The target is large ribosomal subunit protein uL22 from an Elusimicrobiota bacterium.

Target sequence: MAEAVARALWARYAPRKVGQVASLISRKNAQRALLSLEFLPKGSSVLVKKTLESALSNLGGKLGRKVDPKEAWIKTCKVDQGPALKRIHAGSMGRAFPYKRKICHLTIVVSDEPESRSFHGTKSTA

Starting minibinder sequence: HDVRNVRVVIDSPYEVTLYGQAGDELYFMPIPREDIEGLSLDTIKEFFKRQVSDMIDEIEAEHQ

Predicted starting complex, target first:
Amino acid sequence: MAEAVARALWARYAPRKVGQVASLISRKNAQRALLSLEFLPKGSSVLVKKTLESALSNLGGKLGRKVDPKEAWIKTCKVDQGPALKRIHAGSMGRAFPYKRKICHLTIVVSDEPESRSFHGTKSTA
Amino acid sequence: HDVRNVRVVIDSPYEVTLYGQAGDELYFMPIPREDIEGLSLDTIKEFFKRQVSDMIDEIEAEHQ
């Protein structure tokens, strides 16, 4: 099993909307996720698609070959608001980056194997 | 934290994306071009590297 991670930082997208998109594609096949993203309004879906494509590219780099999204699965699609309060100090050095805006961090983990349950003795396979 | 292969990609007339790697993970930051107007490339890259390092620190703290 190989995994790859891509993280979008300081994205200017509403965390709530990104989170709604993330929940739609979490734990799904990457090809199906890409298709679903095409039906969503531009904005939050663009960020999610870009991050997923970046994760797939990273997975390909680890495997030494291009990865077909049909053979990749999303293990994690996590949205964080980030520690904006710690980075938005009065008189901060971030004048060039308007960090007061809606900020989210998006993490997508993809794998070349489907998710499996990790229960010991949950059932015997016949 | 060592952030390597830092590069700027122009996605559109209105947005650029910074890319970089730390460990075996890929990080990127989409930035509206109006927000970085007038800034040096070095300044923009340094800001990005700091944000990647901060994220890694947060992940490591949560793991412990």
């Amino acid at each position: 099993m190989a995994e790859a991670v891509a993280r979008a930082l300081w994205a200017r997208y509403a965390p709530r909307k990104v989170g709604q998109v993330a929940s739609l594609i979490s734990r799904k096949n990457a090809q199906r996720a890409l298709l679903s993203l095409e039906f969503l309004p531009k904005g939050s879906s663009v960020l999610v698609k870009k991050t997923l494509e970046s994760a797939l590219s990273n997975l390909g780099g680890k495997l030494g070959r291009k990865v077909d999204p049909k053979e990749a699965w999303i293990k994690t699609c996590k949205v964080d608001q980030g520690p904006a309060l710690k980075r938005i100090h009065a008189g901060s050095m971030g004048r060039a980056f308007p960090y007061k805006r809606k900020i989210c961090h998006l993490t997508i983990v993809v794998s070349d194997e489907p998710e499996s349950r990790s229960f010991h003795g949950t059932k015997s396979t016949a | 934290h060592d952030v390597r292969n830092v590069r700027v990609v122009i996605d559109s007339p209105y947005e650029v994306t910074l890319y970089g790697q730390a460990g075996d993970e890929l990080y990127f930051m989409p930035i509206p071009r109006e927000d970085i107007e007038g800034l040096s490339l070095d300044t923009i890259k340094e800001f990005f590297k700091r944000q990647v390092s901060d994220m890694i620190d947060e992940i490591e703290a949560e793991h412990q």

None of these binders has been made or assayed; all structures and binding effects are predictions.

The first step changes binder aspartate 11 to tyrosine, glutamate 15 to histidine, glutamine 21 to serine and methionine 55 to phenylalanine. On the target, Lys50 pairs with the aspartate and grazes the glutamate, Asn58 grazes the glutamine, and Leu9 and His105 meet the methionine. The set weakens predicted affinity relative to the starting design, which remains the reference. No reliable binding arrangement emerges, though losing a salt bridge may contribute.

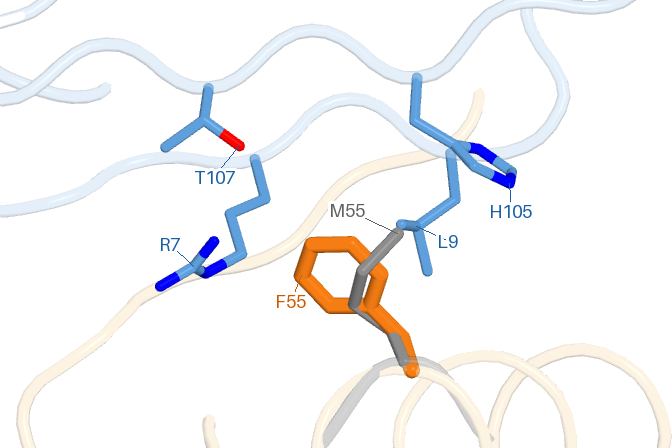
Methionine 55 to phenylalanine, overlaid on the earlier pose, with the old side chain gray, the new orange, and target Arg7, Leu9 and His105 blue. Here and below, any dashes link polar atoms that lie close in one sampled model; only those that persist from model to model count as bonds in the text.

The next step changes leucine 26 to methionine, methionine 29 to leucine, aspartate 35 to serine and phenylalanine 47 to leucine. In that order, the old side chains touch target Ser54 and Asn58, Leu9 and Trp10, Arg12 and Pro98, and Phe97. The expected effect on affinity is detrimental. The variant's placement is uncertain, and no single replacement can be blamed.

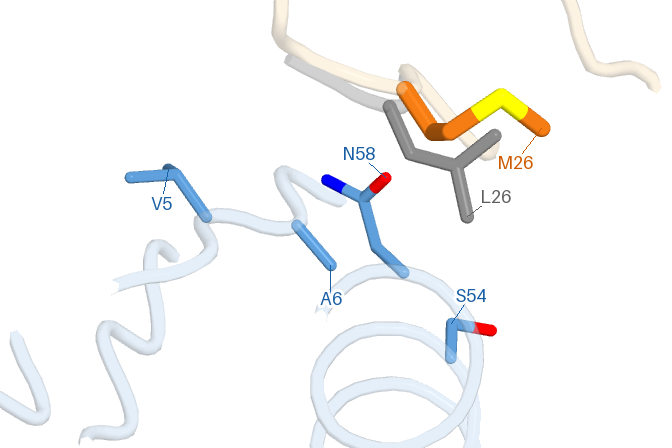
Leucine 26 to methionine, overlaid on the earlier pose, near target Ser54 and Asn58.

Leucine 26 to methionine is now paired with arginine 50 to proline. The leucine's backbone hydrogen-bonds to target Val5 and Arg7, while the arginine, in the binder's helix, has no lasting target contact. With these in place, the binder is predicted to underperform the reference. Its docking is unresolved, but proline may disrupt the helix.

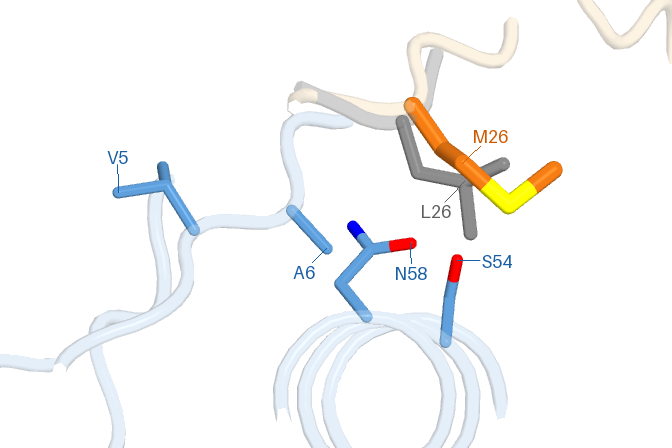
Leucine 26 to methionine beside target Val5, Ala6, Ser54 and Asn58.

Proline 30 to tryptophan and aspartate 35 to valine replace a strand residue resting on target Ala11 and a loop residue paired with target Arg12. In sum, the prediction is a setback. No dependable pose shows why; added bulk or lost charge could be responsible.

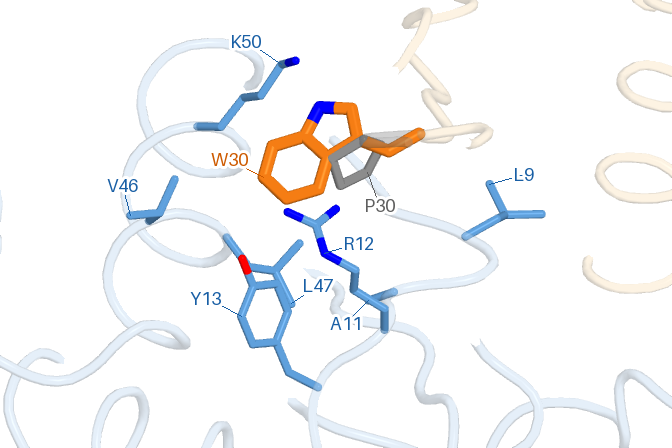
Proline 30 to tryptophan near target Ala11, Tyr13 and Leu47.

Aspartate 24 to glutamine, phenylalanine 28 to alanine, arginine 50 to isoleucine and isoleucine 59 to glutamate follow. The aspartate pairs with target Lys62, the phenylalanine covers target Arg7, Ala8, Lys50 and Thr51, and binder Ile59 also meets Arg7. This combination lowers computed affinity. The complex is poorly defined, possibly because so much nonpolar packing is removed.

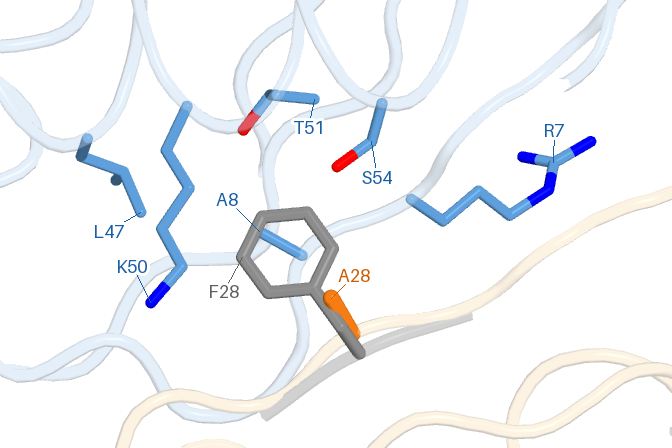
Phenylalanine 28 to alanine, overlaid on the earlier pose, near target Ala8, Lys50 and Thr51.

Leucine 26 to glutamate and proline 32 to tyrosine alter the binder's third strand where it touches target Ser54 and Asn58, and Arg12, respectively. The modelled effect on affinity is unfavorable. There is no trustworthy geometry, although putting a charge in a packed position could be costly.

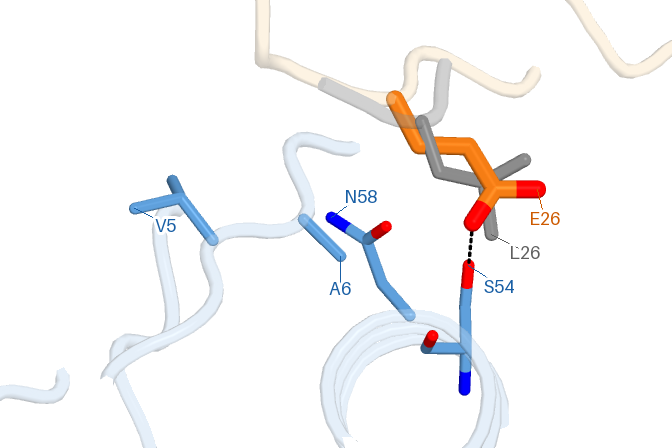
Leucine 26 to glutamate beside target Ala6, Ser54 and Asn58.

Glutamate 25 to asparagine comes with phenylalanine 28 to glutamine. The glutamate touches target Val5 and pairs with Arg7; the phenylalanine lies between the target's strand and helix. With both in place, the binder is predicted to far outperform the reference, and replaces it. Binder Gln28 keeps the backbone bonds to target Arg7 and Leu9 and adds hydrogen bonds to Thr51 and Ser54. Binder Asn25 gives up the salt bridge, while neighboring Tyr27 gains a hydrogen bond to target Arg7. An amide plausibly suits the helix's hydroxyl groups, but neither replacement is isolated.

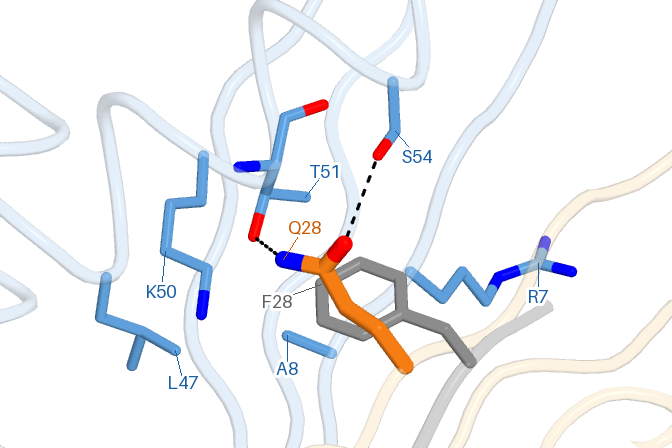
Phenylalanine 28 to glutamine among target Ala8, Thr51 and Ser54.

Glutamate 15 to arginine and isoleucine 59 to leucine change a residue that brushes target Tyr13 and one that leans on target Arg7. The predicted result is a large setback. The binder cannot be placed reliably; repulsion between the new arginine and target Lys50 is one possibility.

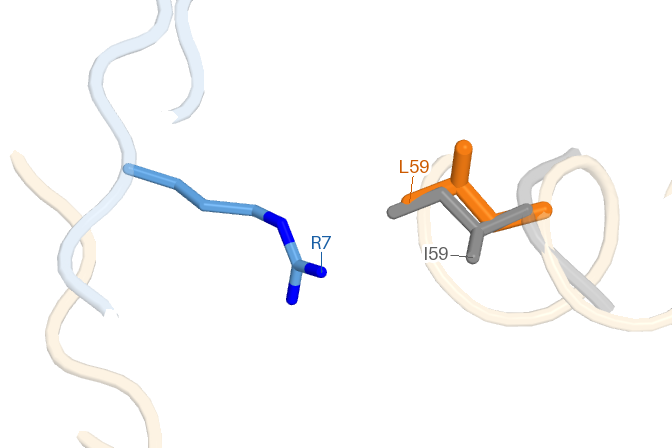
Isoleucine 59 to leucine, overlaid on the earlier pose, beside target Arg7.

Asparagine 25 to leucine and leucine 26 to isoleucine affect side chains touching target Val5 and Asn58, respectively. The pair greatly weakens predicted affinity. Strand pairing survives and binder Leu25 reaches target Arg7, but that arginine loses its hydrogen bond to binder Tyr27 and its contact with binder Met55. These losses may outweigh the added packing.

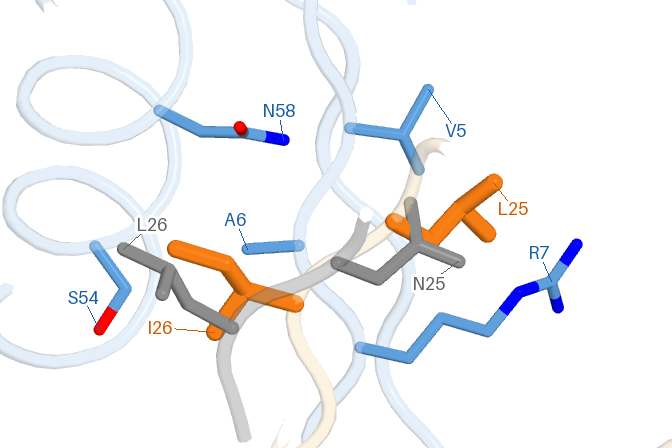
Leucine 26 to isoleucine and asparagine 25 to leucine near target Val5, Arg7 and Asn58.

Tyrosine 27 to tryptophan accompanies arginine 50 to threonine. The tyrosine lies over target Arg7 and Leu9, and the binder arginine only skims target His89. The expected effect on affinity is strongly detrimental. Binder Thr50 meets target Arg87, and the tryptophan keeps the packing but loses the hydrogen bond to Arg7. Binder Met55 and Ile59 also leave Arg7, suggesting that the larger ring disturbs its neighbors.

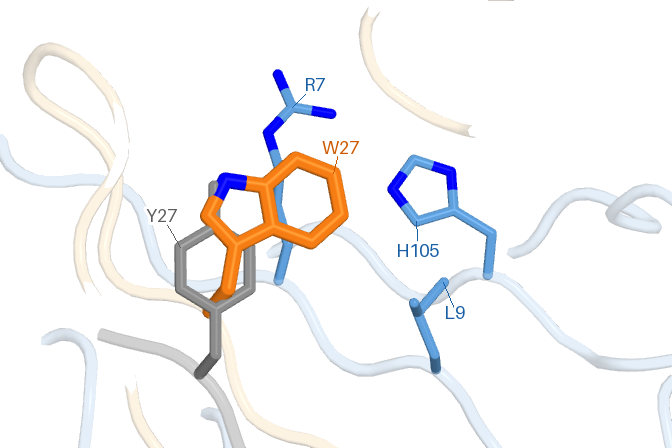
Tyrosine 27 to tryptophan beside target Arg7, Leu9 and His105.

Glutamate 34 to valine and aspartate 35 to tryptophan alter a binder loop; only the aspartate has a steady partner, now target Tyr99. So changed, the binder is predicted to fall far below the reference. It shifts, the tryptophan meets target His105, and binder Leu39 and Phe47 leave target Phe97. Exchanging two acids for nonpolar groups may favor a poorer orientation.

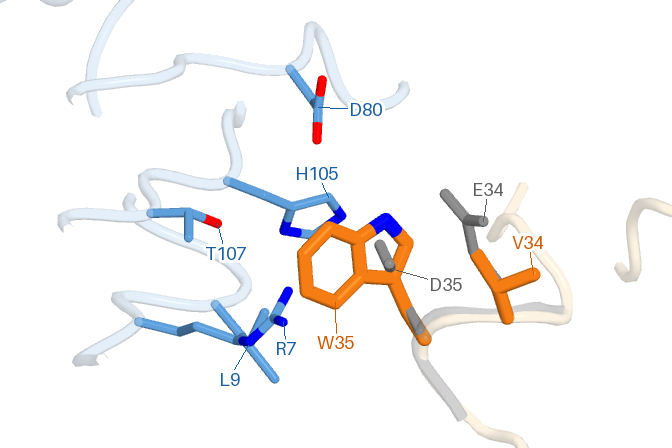
Aspartate 35 to tryptophan and glutamate 34 to valine, with the old binder overlaid on the new pose, near target Asp80 and His105.

Another step combines leucine 26 to isoleucine, glutamine 28 to methionine, methionine 55 to arginine and aspartate 57 to glutamate. The leucine touches target Asn58, the glutamine bonds to Thr51 and Ser54, and the methionine meets Arg7, Leu9 and His105; the aspartate has no regular partner. Overall this is a predicted improvement, and becomes the reference. In a shifted pose, binder Ile26 adds target Ala6 and Ser54, and binder Met28 fits against target Ala8, Lys50 and Thr51. Binder Arg55 and Glu15 form salt bridges with target Asp80 and Lys50, respectively. Packing and charge pairing may together repay the lost hydrogen bonds.

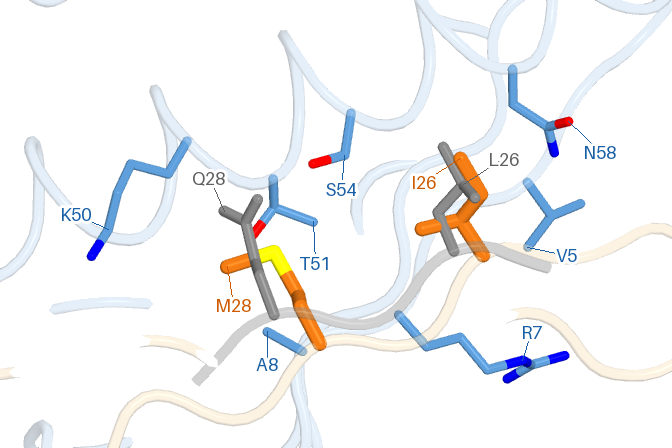
Glutamine 28 to methionine and leucine 26 to isoleucine near target Ala8, Lys50, Thr51 and Ser54.

Glutamate 15 to alanine joins glutamate 37 to serine. The former engages target Tyr13 and Lys50, the latter nothing consistently. The replacements sharply reduce computed affinity. Neither new residue holds the target, and binder Asp11 and Thr17 also lose their bonds to Lys50, so the polar groups around this lysine may work cooperatively.

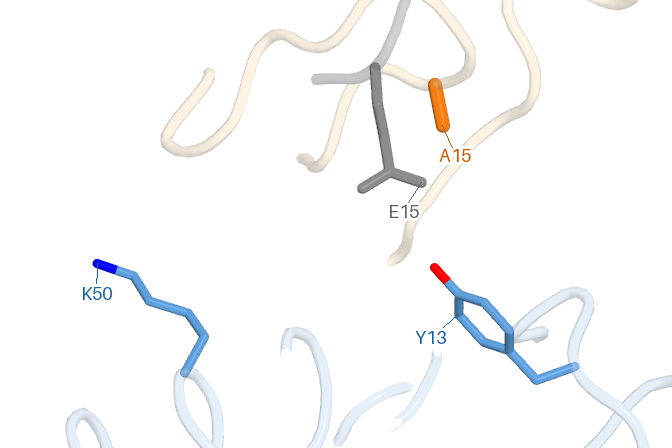
Glutamate 15 to alanine beside target Tyr13 and Lys50.

Leucine 39 to glutamate and glutamine 51 to alanine replace residues resting on target Ala90 and Trp10. Little effect on affinity is expected, and the reference stands. The glutamate finds target Met93 and the alanine still touches Trp10, suggesting that both positions are tolerant.

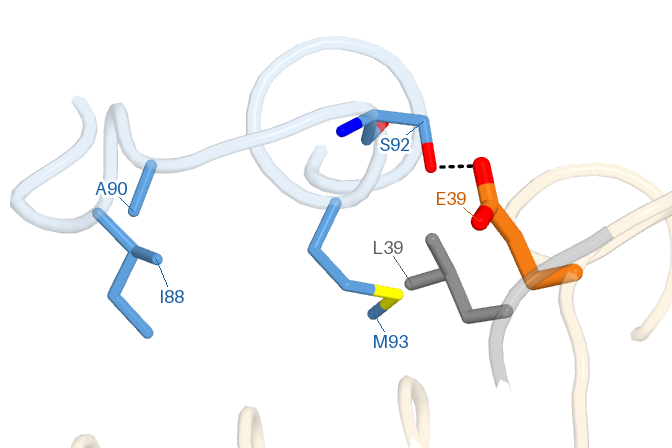
Leucine 39 to glutamate near target Ile88, Ala90 and Met93.

Next come asparagine 25 to glutamate, isoleucine 26 to valine, arginine 55 to phenylalanine and glutamate 57 to aspartate. The asparagine touches target Val5, the isoleucine Ala6, Ser54 and Asn58, and the arginine Leu9, Asp80 and His105. With these in place, the binder is predicted to trail the reference. Salt bridges to target Arg7 and Lys62 return, but apparently fail to offset losses that include the Asp80 bridge and Ser54 packing.

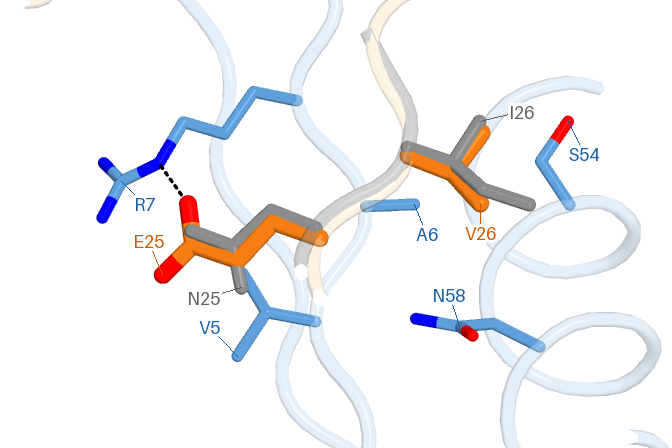
Isoleucine 26 to valine and asparagine 25 to glutamate near target Val5, Arg7 and Ser54.

Aspartate 35 to glutamate and aspartate 54 to lysine change the salt-bridge partners of target Arg12 and Lys86, respectively. The computed result is an improvement, and both enter the reference. Binder Glu35 retains its bridge, while binder Lys54 lies against target Trp10, close to the like charge of Lys86. Packing on the ring may outweigh that repulsion, though the contacts do not clearly explain the gain.

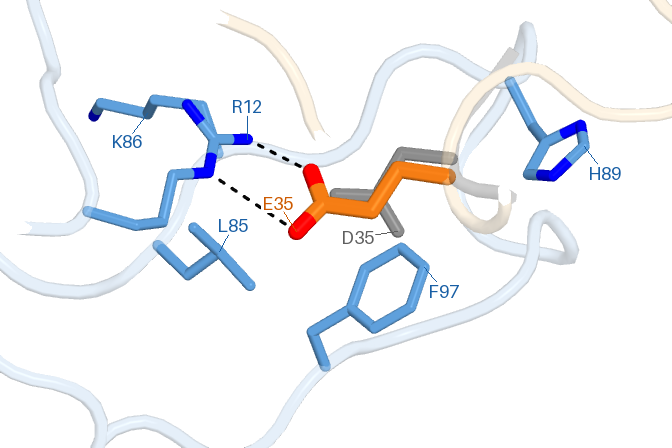
Aspartate 35 to glutamate near target Arg12, Lys86 and His89.

Tyrosine 19 to arginine, aspartate 24 to tyrosine, leucine 39 to phenylalanine and arginine 55 to methionine are tried together. In order, the old residues graze target Lys50 and Ser54, engage Asn58 and Lys62, touch Ile88, and pair with Asp80. The set greatly weakens modelled affinity. Binder Arg19 bonds to target Ser54 and the phenylalanine meets target Met93, but the Asp80 bridge vanishes and binder Lys54 leaves target Trp10. Both losses may contribute.

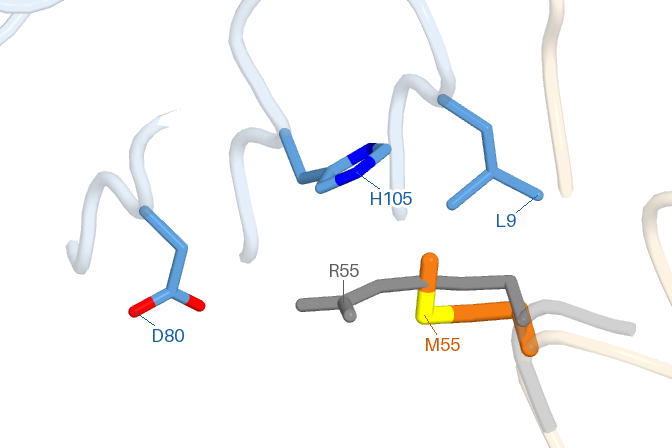
Arginine 55 to methionine beside target Leu9, Asp80 and His105.

Asparagine 25 to glutamate and arginine 55 to phenylalanine recur as a pair, replacing partners of target Val5 and Asp80. The predicted effect on affinity is detrimental. The glutamate pairs with target Arg7, and the ring spreads over Arg7, Leu9, Trp10 and His105. Broader packing seems a poor substitute for the Asp80 bridge, although the glutamate may share the blame.

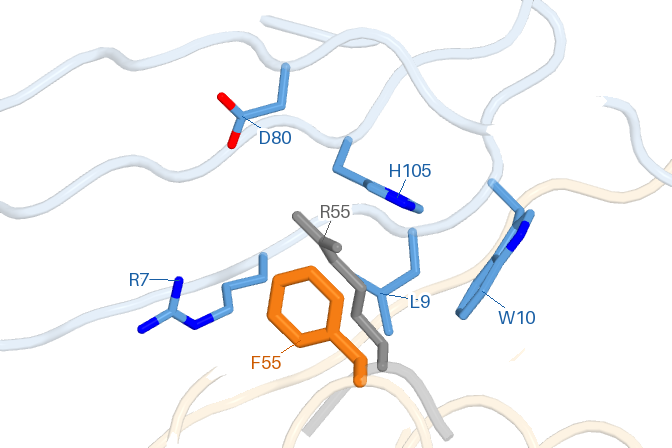
Arginine 55 to phenylalanine among target Leu9, Trp10, Asp80 and His105.

Glutamate 35 to aspartate and glutamine 51 to methionine alter contacts with target Arg12 and Trp10. With these in place, the binder is expected to roughly match the reference, which is retained. Both contacts persist, probably explaining the tie, and a new backbone hydrogen bond between the methionine and Trp10 brings no evident benefit.

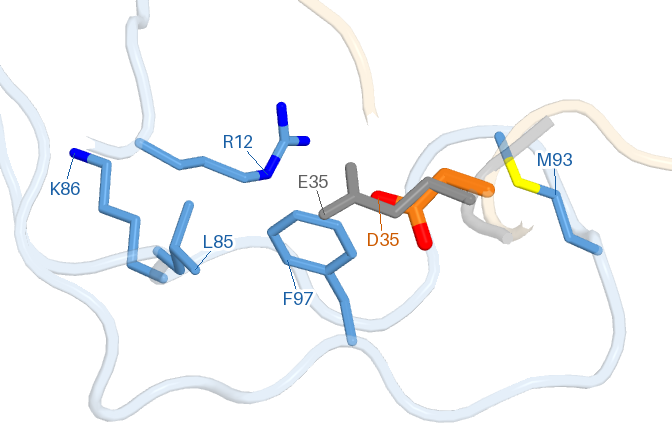
Glutamate 35 to aspartate near target Arg12, Leu85 and Lys86.

The best design carries Asn25, Ile26, Met28, Glu35, Lys54, Arg55 and Glu57. Its interface is confidently modelled, and it is predicted to far outperform the start.

Final sequence: HDVRNVRVVIDSPYEVTLYGQAGDNIYMMPIPREEIEGLSLDTIKEFFKRQVSKRIEEIEAEHQ

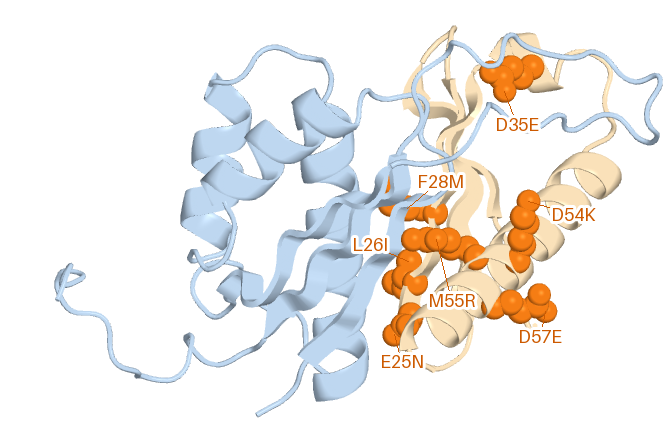
The final complex, with the target pale blue, the binder pale orange and side chains that differ from the start as orange spheres.

The predictions favor a binder strand whose positions 26 and 28 pair through the backbone with target Val5, Arg7 and Leu9. Along it they prefer asparagine at 25, tyrosine at 27, and isoleucine at 26 in company with methionine at 28; leucine with glutamine is also serviceable. Around this strand they favor matched charges: binder Asp11 and Glu15 at target Lys50, either acid at 35 for target Arg12, and arginine at 55 for target Asp80. Binder Lys54 adds packing on target Trp10, while positions 39 and 51 allow some variation.

The predictions disfavor designs that lose the acid at 15 or the arginine at 55, put tryptophan at 27, 30 or 35, or place proline within the helix. Since every step combines replacements, each single-position preference remains an inference.